Scientist: The target is the HscB C-terminal oligomerisation domain-containing co-chaperone from Rhizoctonia solani: MPGPPNQSVQKDKAAAANYSSFVNKGYETLKSPLRRAEYLLSLRGTEMGETDSLEDQHFIMEIMDTRESVEEAESRSDLEGLLADNNAQVQGEIDAISNAFDSGDLQTAKEASVRLKYRLGVTDSINARLHDM

The starting binder is a nanobody: QVQLQESGGGLEQPGGSLRLSCATSGVTSSIRILGWYRQAPGKQRELVATFSRRGRTLYADFVEGRFTISRDNAKNTVYLQMNGLRPEDTAVYYCHAHAWTSSGYWSEDYWGQGTQVTVSS

The predicted pose of the binder on its target:
């Protein structure tokens, strides 16, 4: 029930609204491992982007194979198995990101965050199929 | 489980050719990605080429069109045709599979024992 702060001055109201919106963005970012990683990287002047390394291309091929398996699945049991595997991979990337930040290795944190983004996309695809079943 | 057995390595002269083979056995239908890595003395293992279930291929930049990965599904074998060999291609070449585990819900990496390729300087 608590609303944003109400100030009597127009500048104060605008500042309070901007601060409240900023706090809400910070809160939501901290609740999402990927958004938290993106935020922390941006604070250190690092932006997430595509890489041209062969290792990243191999990862993309793996993701495409997984997406094809999701499209080809014919049962809820198949989709649940794919989801379990993908969830383990998601958790592995979350752990890798945390460890990289703890050691100050921003490049590793960035690479793991990119992989997490793709894995979460797989999660969305699986859940969409499960809901349509 | 998946088992991988490499063969076809050997000694070759610069500009020469070799064909590596990797026989796959076990639960081969569980293989999602199959390919080749190499490790030169004093270096980290690096990807050479891979094959997806759907036939999509990737090659490392250093391959520069000289190597071709292919497979014979009837023989459960993947090949690496290596042409235009150079001394820097000298390495142990490992067959690699990324495959579902026996439980069917997790993926793991499987490696062969390696086959030595040596290109004289």
């Amino acid at each position: 029930m608590p609303g944003p702060p109400n100030q009597s001055v127009q500048k104060d109201k605008a500042a309070a609204a901007n601060y409240s919106s900023f706090v809400n963005k910070g809160y939501e970012t901290l609740k999402s491992p990927l958004r938290r990683a993106e935020y922390l990287l941006s604070l250190r002047g690092t932006e997430m982007g595509e890489t041209d390394s062969l290792e990243d291309q191999h990862f993309i091929m793996e993701i495409m194979d997984t997406r094809e398996s999701v499209e080809e699945a014919e049962s809820r049991s198949d989709l649940e198995g794919l989801l379990a595997d993908n969830n383990a991979q998601v958790q592995g990337e979350i752990d890798a990101i945390s460890n990289a930040f703890d050691s100050g290795d921003l490049q590793t944190a960035k690479e793991a965050s990119v992989r997490l983004k793709y894995r979460l996309g797989v999660t969305d695809s699986i859940n969409a199929r499960l809901h349509d079943m | 489980q998946v088992q991988l057995q490499e063969s076809g390595g050997g000694l070759e002269q610069p500009g020469g050719s070799l064909r590596l083979s990797c026989a796959t056995s076990g639960v081969t239908s569980s293989i999602r990605i199959l390919g080749w890595y190499r490790q030169a003395p004093g270096k980290q293992r690096e990807l050479v080429a891979t094959f997806s279930r759907r036939g999509r291929t990737l090659y490392a930049d250093f391959v520069e069109g000289r190597f071709t990965i292919s497979r014979d599904n009837a023989k459960n074998t993947v090949y690496l045709q290596m042409n235009g060999l150079r001394p820097e291609d000298t390495a142990v070449y490992y067959c690699h599979a990324h495959a579902w585990t026996s439980s069917g819900y997790w993926s793991e990496d499987y490696w062969g024992q390696g086959t030595q390729v040596t290109v004289s300087s």

Where do they meet?

Colleague: On a helical surface where the target's L54, H58 and M61 lie beside acidic E62, D65, E68 and E72. Numbering runs sequentially along each chain, without an antibody scheme. All structures are modelled, so every binding effect is a prediction, not a measurement.

Scientist: Take the starting design as the baseline. In the binder's CDR3, A99 has no steady contact and Y105 rests on target G81. Do you estimate that A99I with Y105R strengthens, weakens or preserves binding?

Colleague: Weakens it greatly, by this estimate. No reliable pose emerges, so the contacts cannot implicate either mutation.

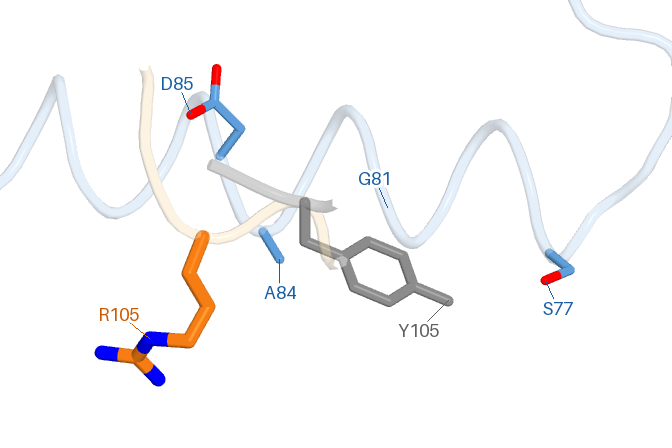
Y105R overlaid on the earlier pose near target G81 and D85, with the old side chain gray, the new one orange and target residues blue. These views use one predicted model apiece and draw its polar contacts as dashes; the text goes by what most predictions agree on, which may be fewer bonds.

Scientist: The binder's S107, also in CDR3, hydrogen-bonds through its backbone to target D85. Does the Y105F, S107D mutant bind more tightly than the baseline?

Colleague: No, far less tightly in the prediction, and its placement is uncertain. An aspartate beside D85 might be repelled, though Y105 also loses its hydroxyl.

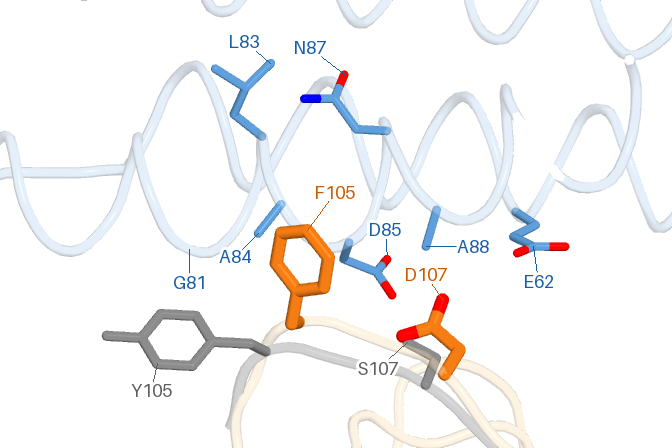
Y105F and S107D overlaid on the earlier pose near target G81 and D85.

Scientist: In CDR2, S52 touches target M61, and R54 forms salt bridges with target E68 and E72. What do S52R and R54N do to affinity?

Colleague: They lower predicted affinity sharply, leaving no credible pose. Asparagine cannot replace those salt bridges, and arginine may be too large at 52.

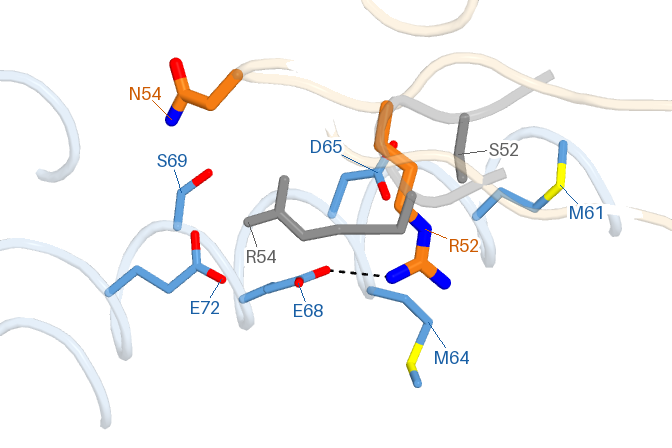
S52R and R54N with target M61, E68 and E72.

Scientist: Neither L34 in CDR1 nor A99 touches the target steadily. Is L34M with A99I expected to increase affinity?

Colleague: Yes, an increase is expected, and this mutant becomes the baseline. Neither new residue makes steady contact, but binder R32, W100 and S107 gain hydrogen bonds to the target's E62 backbone, S69 and D85, respectively. The mutations may act indirectly, by adjusting the loops.

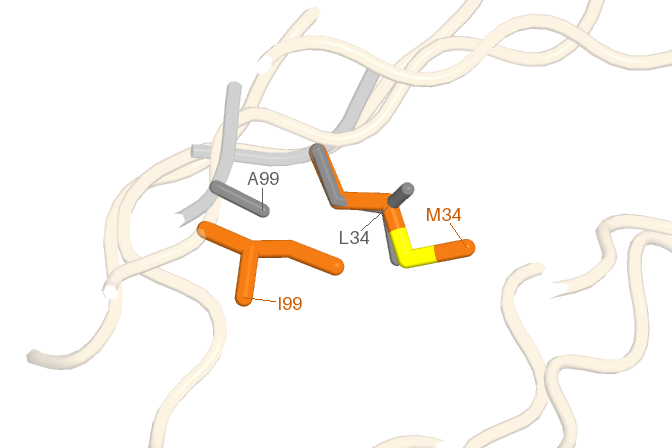
L34M and A99I, with no target residue close enough to draw.

Scientist: Binder Y105 now lies against target D78 and L82, while S107 bonds to D85. What is your estimate for Y105R with S107Y?

Colleague: Much weaker predicted binding, with no dependable pose. Replacing both residues may disturb CDR3's hold on that patch.

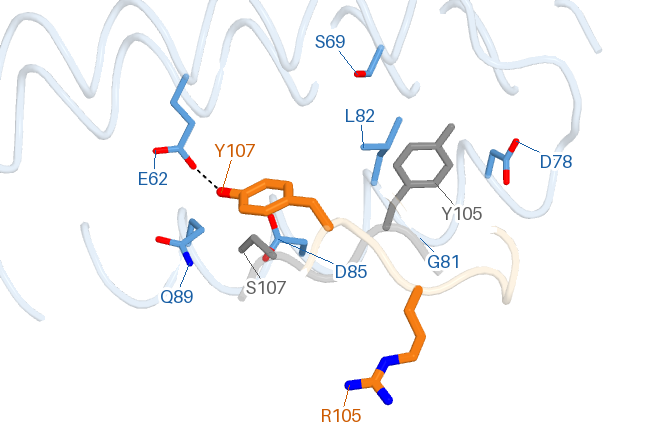
Y105R and S107Y with target D78, L82 and D85.

Scientist: L58 in CDR2 nestles against target L54, Q57, H58 and M61. Does pairing L58F with Y105F give tighter binding?

Colleague: No, the prediction is far weaker, and the complex is unresolved. A ring may crowd position 58, but Y105F has now appeared in two poor mutants, so either could be responsible.

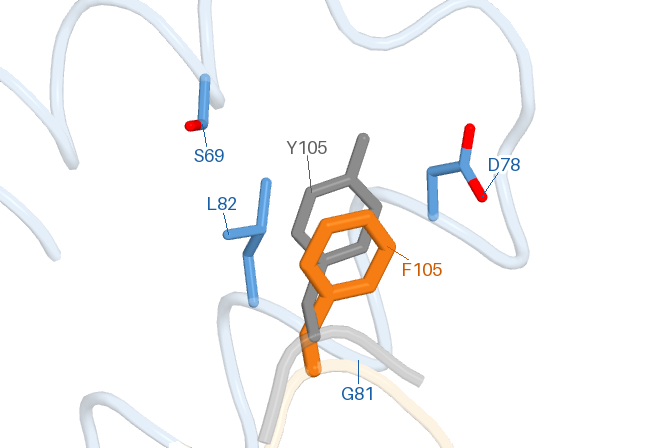
Y105F with target D78, G81 and L82.

Scientist: I33 in CDR1 contacts target H58, M61 and E62, and G104 in CDR3 grazes G81 and L82. What do I33Y and G104S do to affinity?

Colleague: They lower it greatly in the model. The binder shifts, Y33 keeps only H58, and S104 brushes A88. Binder S52 gains a hydrogen bond to target D65, but R32 loses its salt bridge there. Tyrosine's bulk could be displacing the loop.

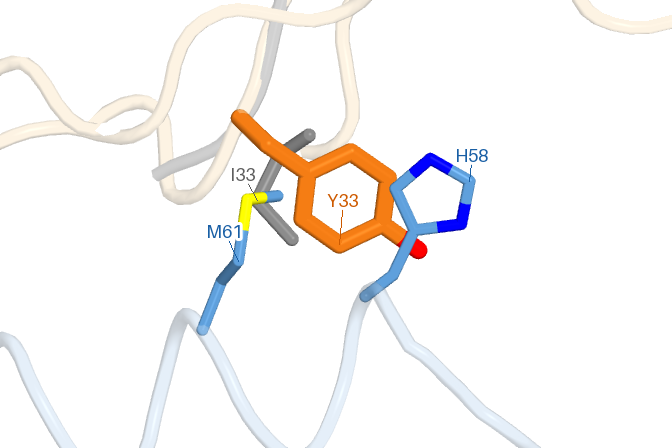
I33Y with target H58 and M61, the old binder overlaid on the new pose.

Scientist: H98 in CDR3 sits against target E62, and Y105 still meets D78 and L82. Is an increase expected from H98E with Y105R?

Colleague: Yes, predicted affinity rises, and both are carried forward. The pose changes: R105 lies along target A88 and Q91 and forms a salt bridge with D95, while E98 only skims H58. Framework Y37 reaches target L54, and binder R32 leaves D65 for a position against E62, near the like-charged R119. Y105R appeared in two poor mutants earlier, so its value seems to depend on context, perhaps on this pose.

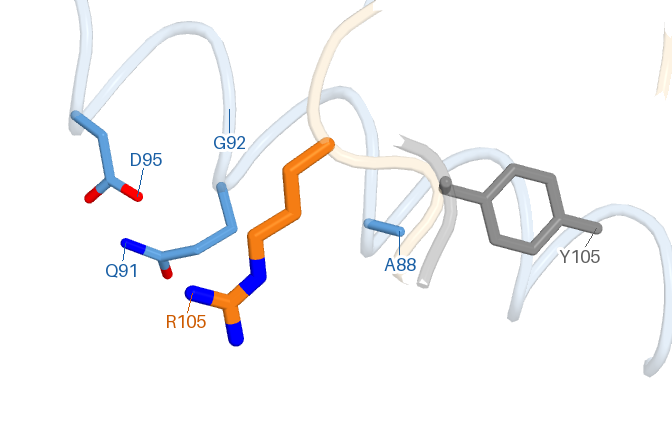
Y105R with target A88, Q91 and D95, the old binder overlaid on the new pose.

Scientist: Binder S52 now touches M61 and hydrogen-bonds to D65. R56 in CDR2 covers target M61 and M64 and pairs with D65 and E68. How would you estimate S52N with R56S?

Colleague: Far weaker binding, by this estimate. The binder moves, N52 keeps only M61, and S56 hardly reaches it. New salt bridges from binder R32 and R53 apparently do not compensate. Arginine probably suits 56 because its long stem covers the methionines while its tip meets the acids.

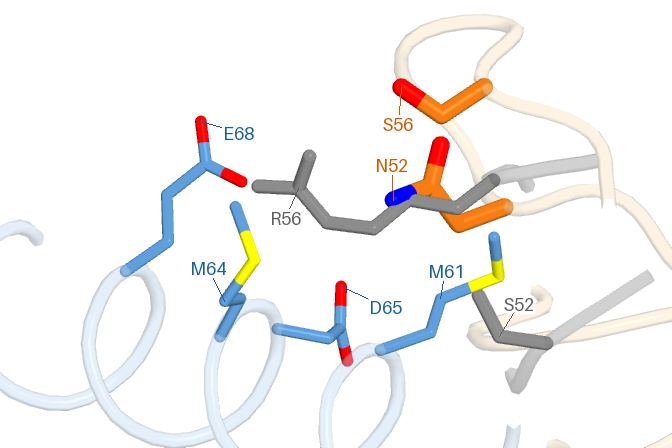
R56S and S52N with target M61, M64, D65 and E68.

Scientist: Binder I33 rests on target H58, which E98 just grazes. Does the I33T, E98D mutant bind more tightly?

Colleague: No, about as tightly in the prediction, so the baseline stays. T33 retains H58, and D98 has no steady partner. Binder L58 gains H58, while Y37 and L47 lose target L54. Threonine, branched like isoleucine, seems an adequate substitute.

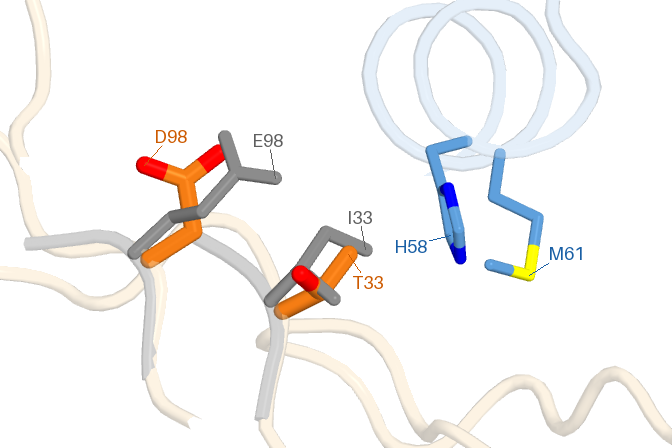
I33T and E98D with target H58 and M61.

Scientist: T57 in CDR2 scarcely meets target M61, and R105 contacts A88, Q91 and D95. What do T57V and R105H do to affinity?

Colleague: Nothing meaningful; predicted affinity holds steady, and neither is kept. V57 remains peripheral. H105 lies on A88, Q91 and G92 without the D95 salt bridge, suggesting that covering this patch may matter as much as charge.

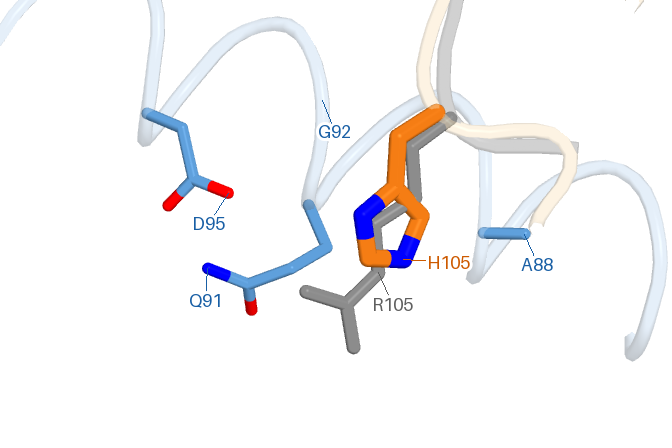
R105H with target A88, Q91, G92 and D95.

Scientist: Binder R32 forms a salt bridge with target E62, and S52 sits by M61 and D65. Is R32Y with S52K expected to increase affinity?

Colleague: No, a large decrease is expected, with no trustworthy pose. Tyrosine gives up the charge pairing, and lysine may overfill serine's space.

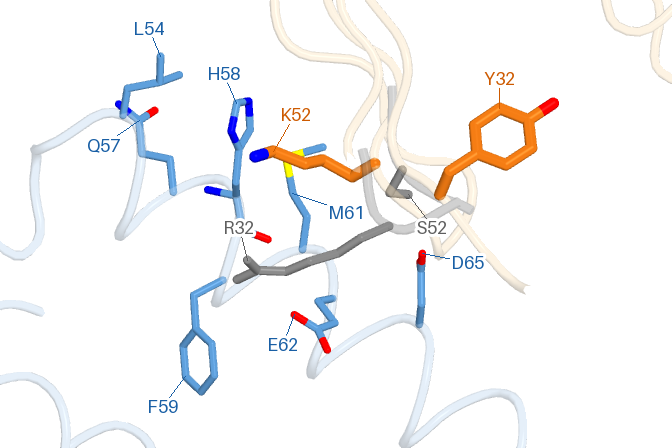
R32Y and S52K overlaid on the earlier pose near target M61, E62 and D65.

Scientist: T50 in CDR2 touches and hydrogen-bonds to target H58, while S107 now has no steady contact. What is your estimate for T50S with S107Y?

Colleague: Stronger binding, by this estimate, and this mutant becomes the baseline. S50 preserves the H58 interactions, and Y107 hydrogen-bonds to target E55. Binder R32 adds a salt bridge to E55 and escapes R119. Tyrosine's reach plausibly helps in this pose, although the two mutations cannot be separated.

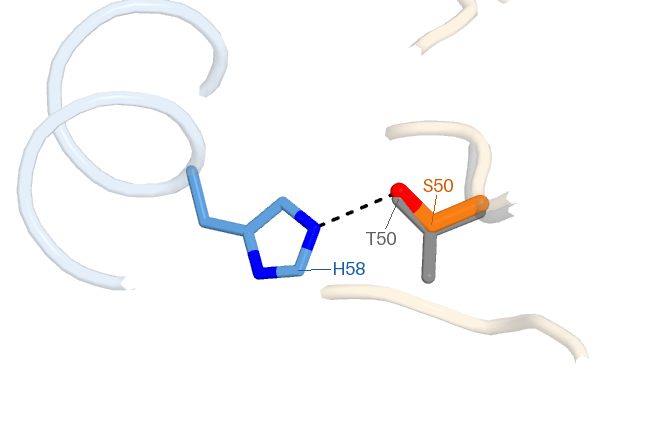
T50S with target H58.

Scientist: S52 still meets M61 and D65, and W100 in CDR3 lies against target E62 and Q89. Does S52F with W100Q bind more tightly?

Colleague: No, much less tightly in the model. The pose shifts, F52 contacts H58, M61 and E62 but cannot hydrogen-bond to D65, and Q100 has no steady contact. Both added bulk at 52 and the loss of tryptophan's broad ring could contribute.

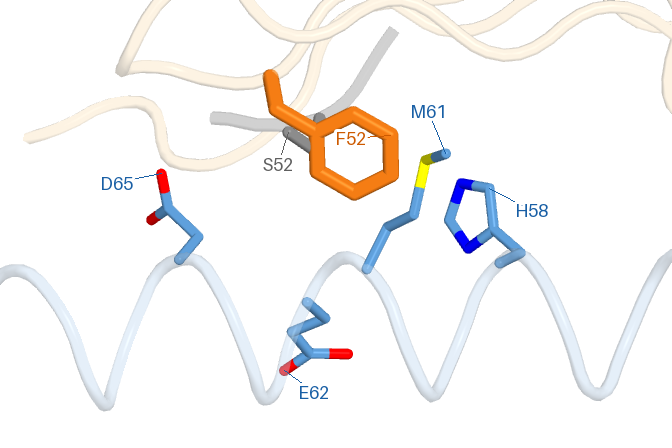
S52F with target H58, M61, E62 and D65.

Scientist: Binder I33 touches H58, and Y107 bonds to E55. What do I33H and Y107L do to affinity?

Colleague: They lower predicted affinity. H33 keeps H58 and adds a hydrogen bond to its backbone, but L107 loses E55, and binder R32 is again near target R119. Leucine's lack of a hydroxyl may be part of the cost.

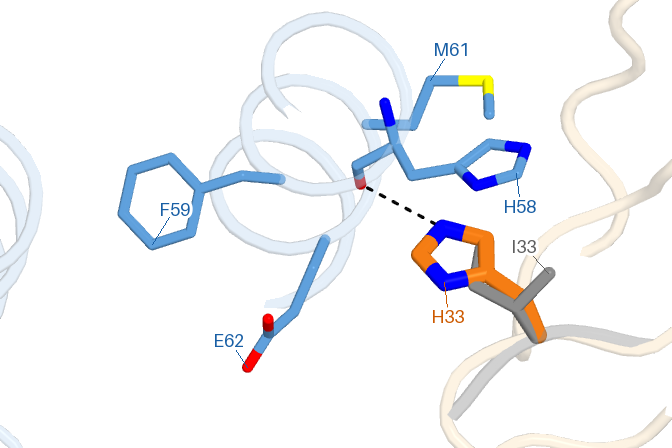
I33H with target H58, M61 and E62.

Scientist: Binder R32 pairs with both E55 and E62, next to I33 on H58. Is an increase expected from R32K with I33Q?

Colleague: No, a large decrease is expected. K32 holds E62 but not E55, and Q33 still touches H58. Binder Y37 loses target L54, and S52 loses M61. Arginine's wider charged group may span the two acids better than lysine can.

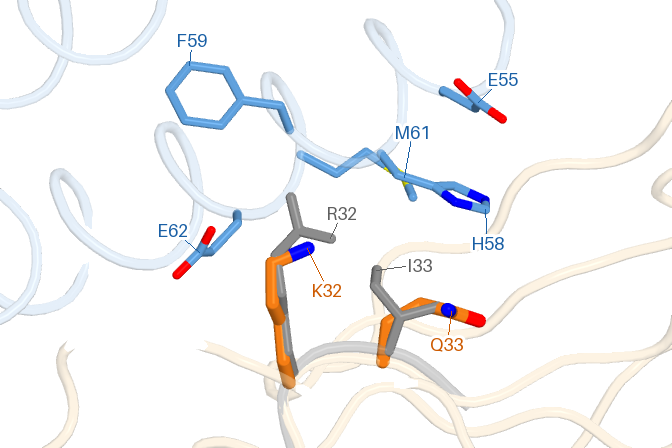
R32K and I33Q with target E55, H58 and E62.

Scientist: Which design comes out best overall?

Colleague: The one carrying L34M, T50S, H98E, A99I, Y105R and S107Y: QVQLQESGGGLEQPGGSLRLSCATSGVTSSIRIMGWYRQAPGKQRELVASFSRRGRTLYADFVEGRFTISRDNAKNTVYLQMNGLRPEDTAVYYCHAEIWTSSGRWYEDYWGQGTQVTVSS

Its modelled interface is confident, and its predicted binding is far better than the starting design's.

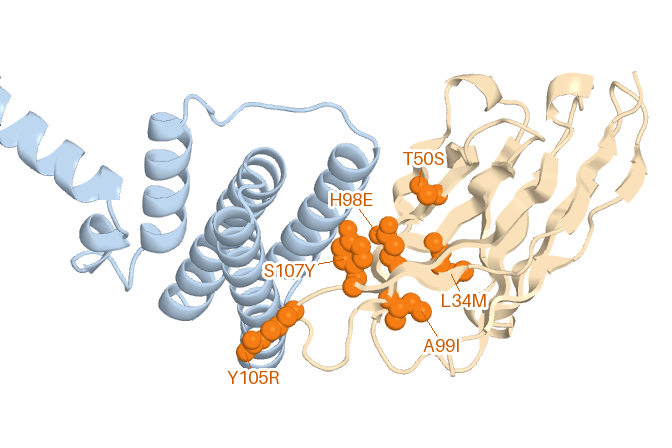
The final complex, with the target pale blue, the binder pale orange and side chains that differ from the start as orange spheres.

Scientist: So what does this target want from a binder?

Colleague: The predictions favor arginines facing its acids: binder R32 at E55 and E62, R54 at E68 and E72, and R56 at D65 and E68. Between these, binder Y37 and L47 cover target L54, I33 covers H58, and L58 covers Q57 and M61. Small hydroxyl side chains suit 50 and 52, bonding to H58 and D65. In CDR3, the predictions favor tryptophan at 100 against E62 and Q89, arginine or histidine at 105 over A88 and Q91, and tyrosine at 107 reaching E55.

They argue against enlarging 52, replacing those three arginines, or putting a ring at 33. Every mutation came paired with another, so these preferences are inferences, and those at 105 and 107 appear to depend on the pose.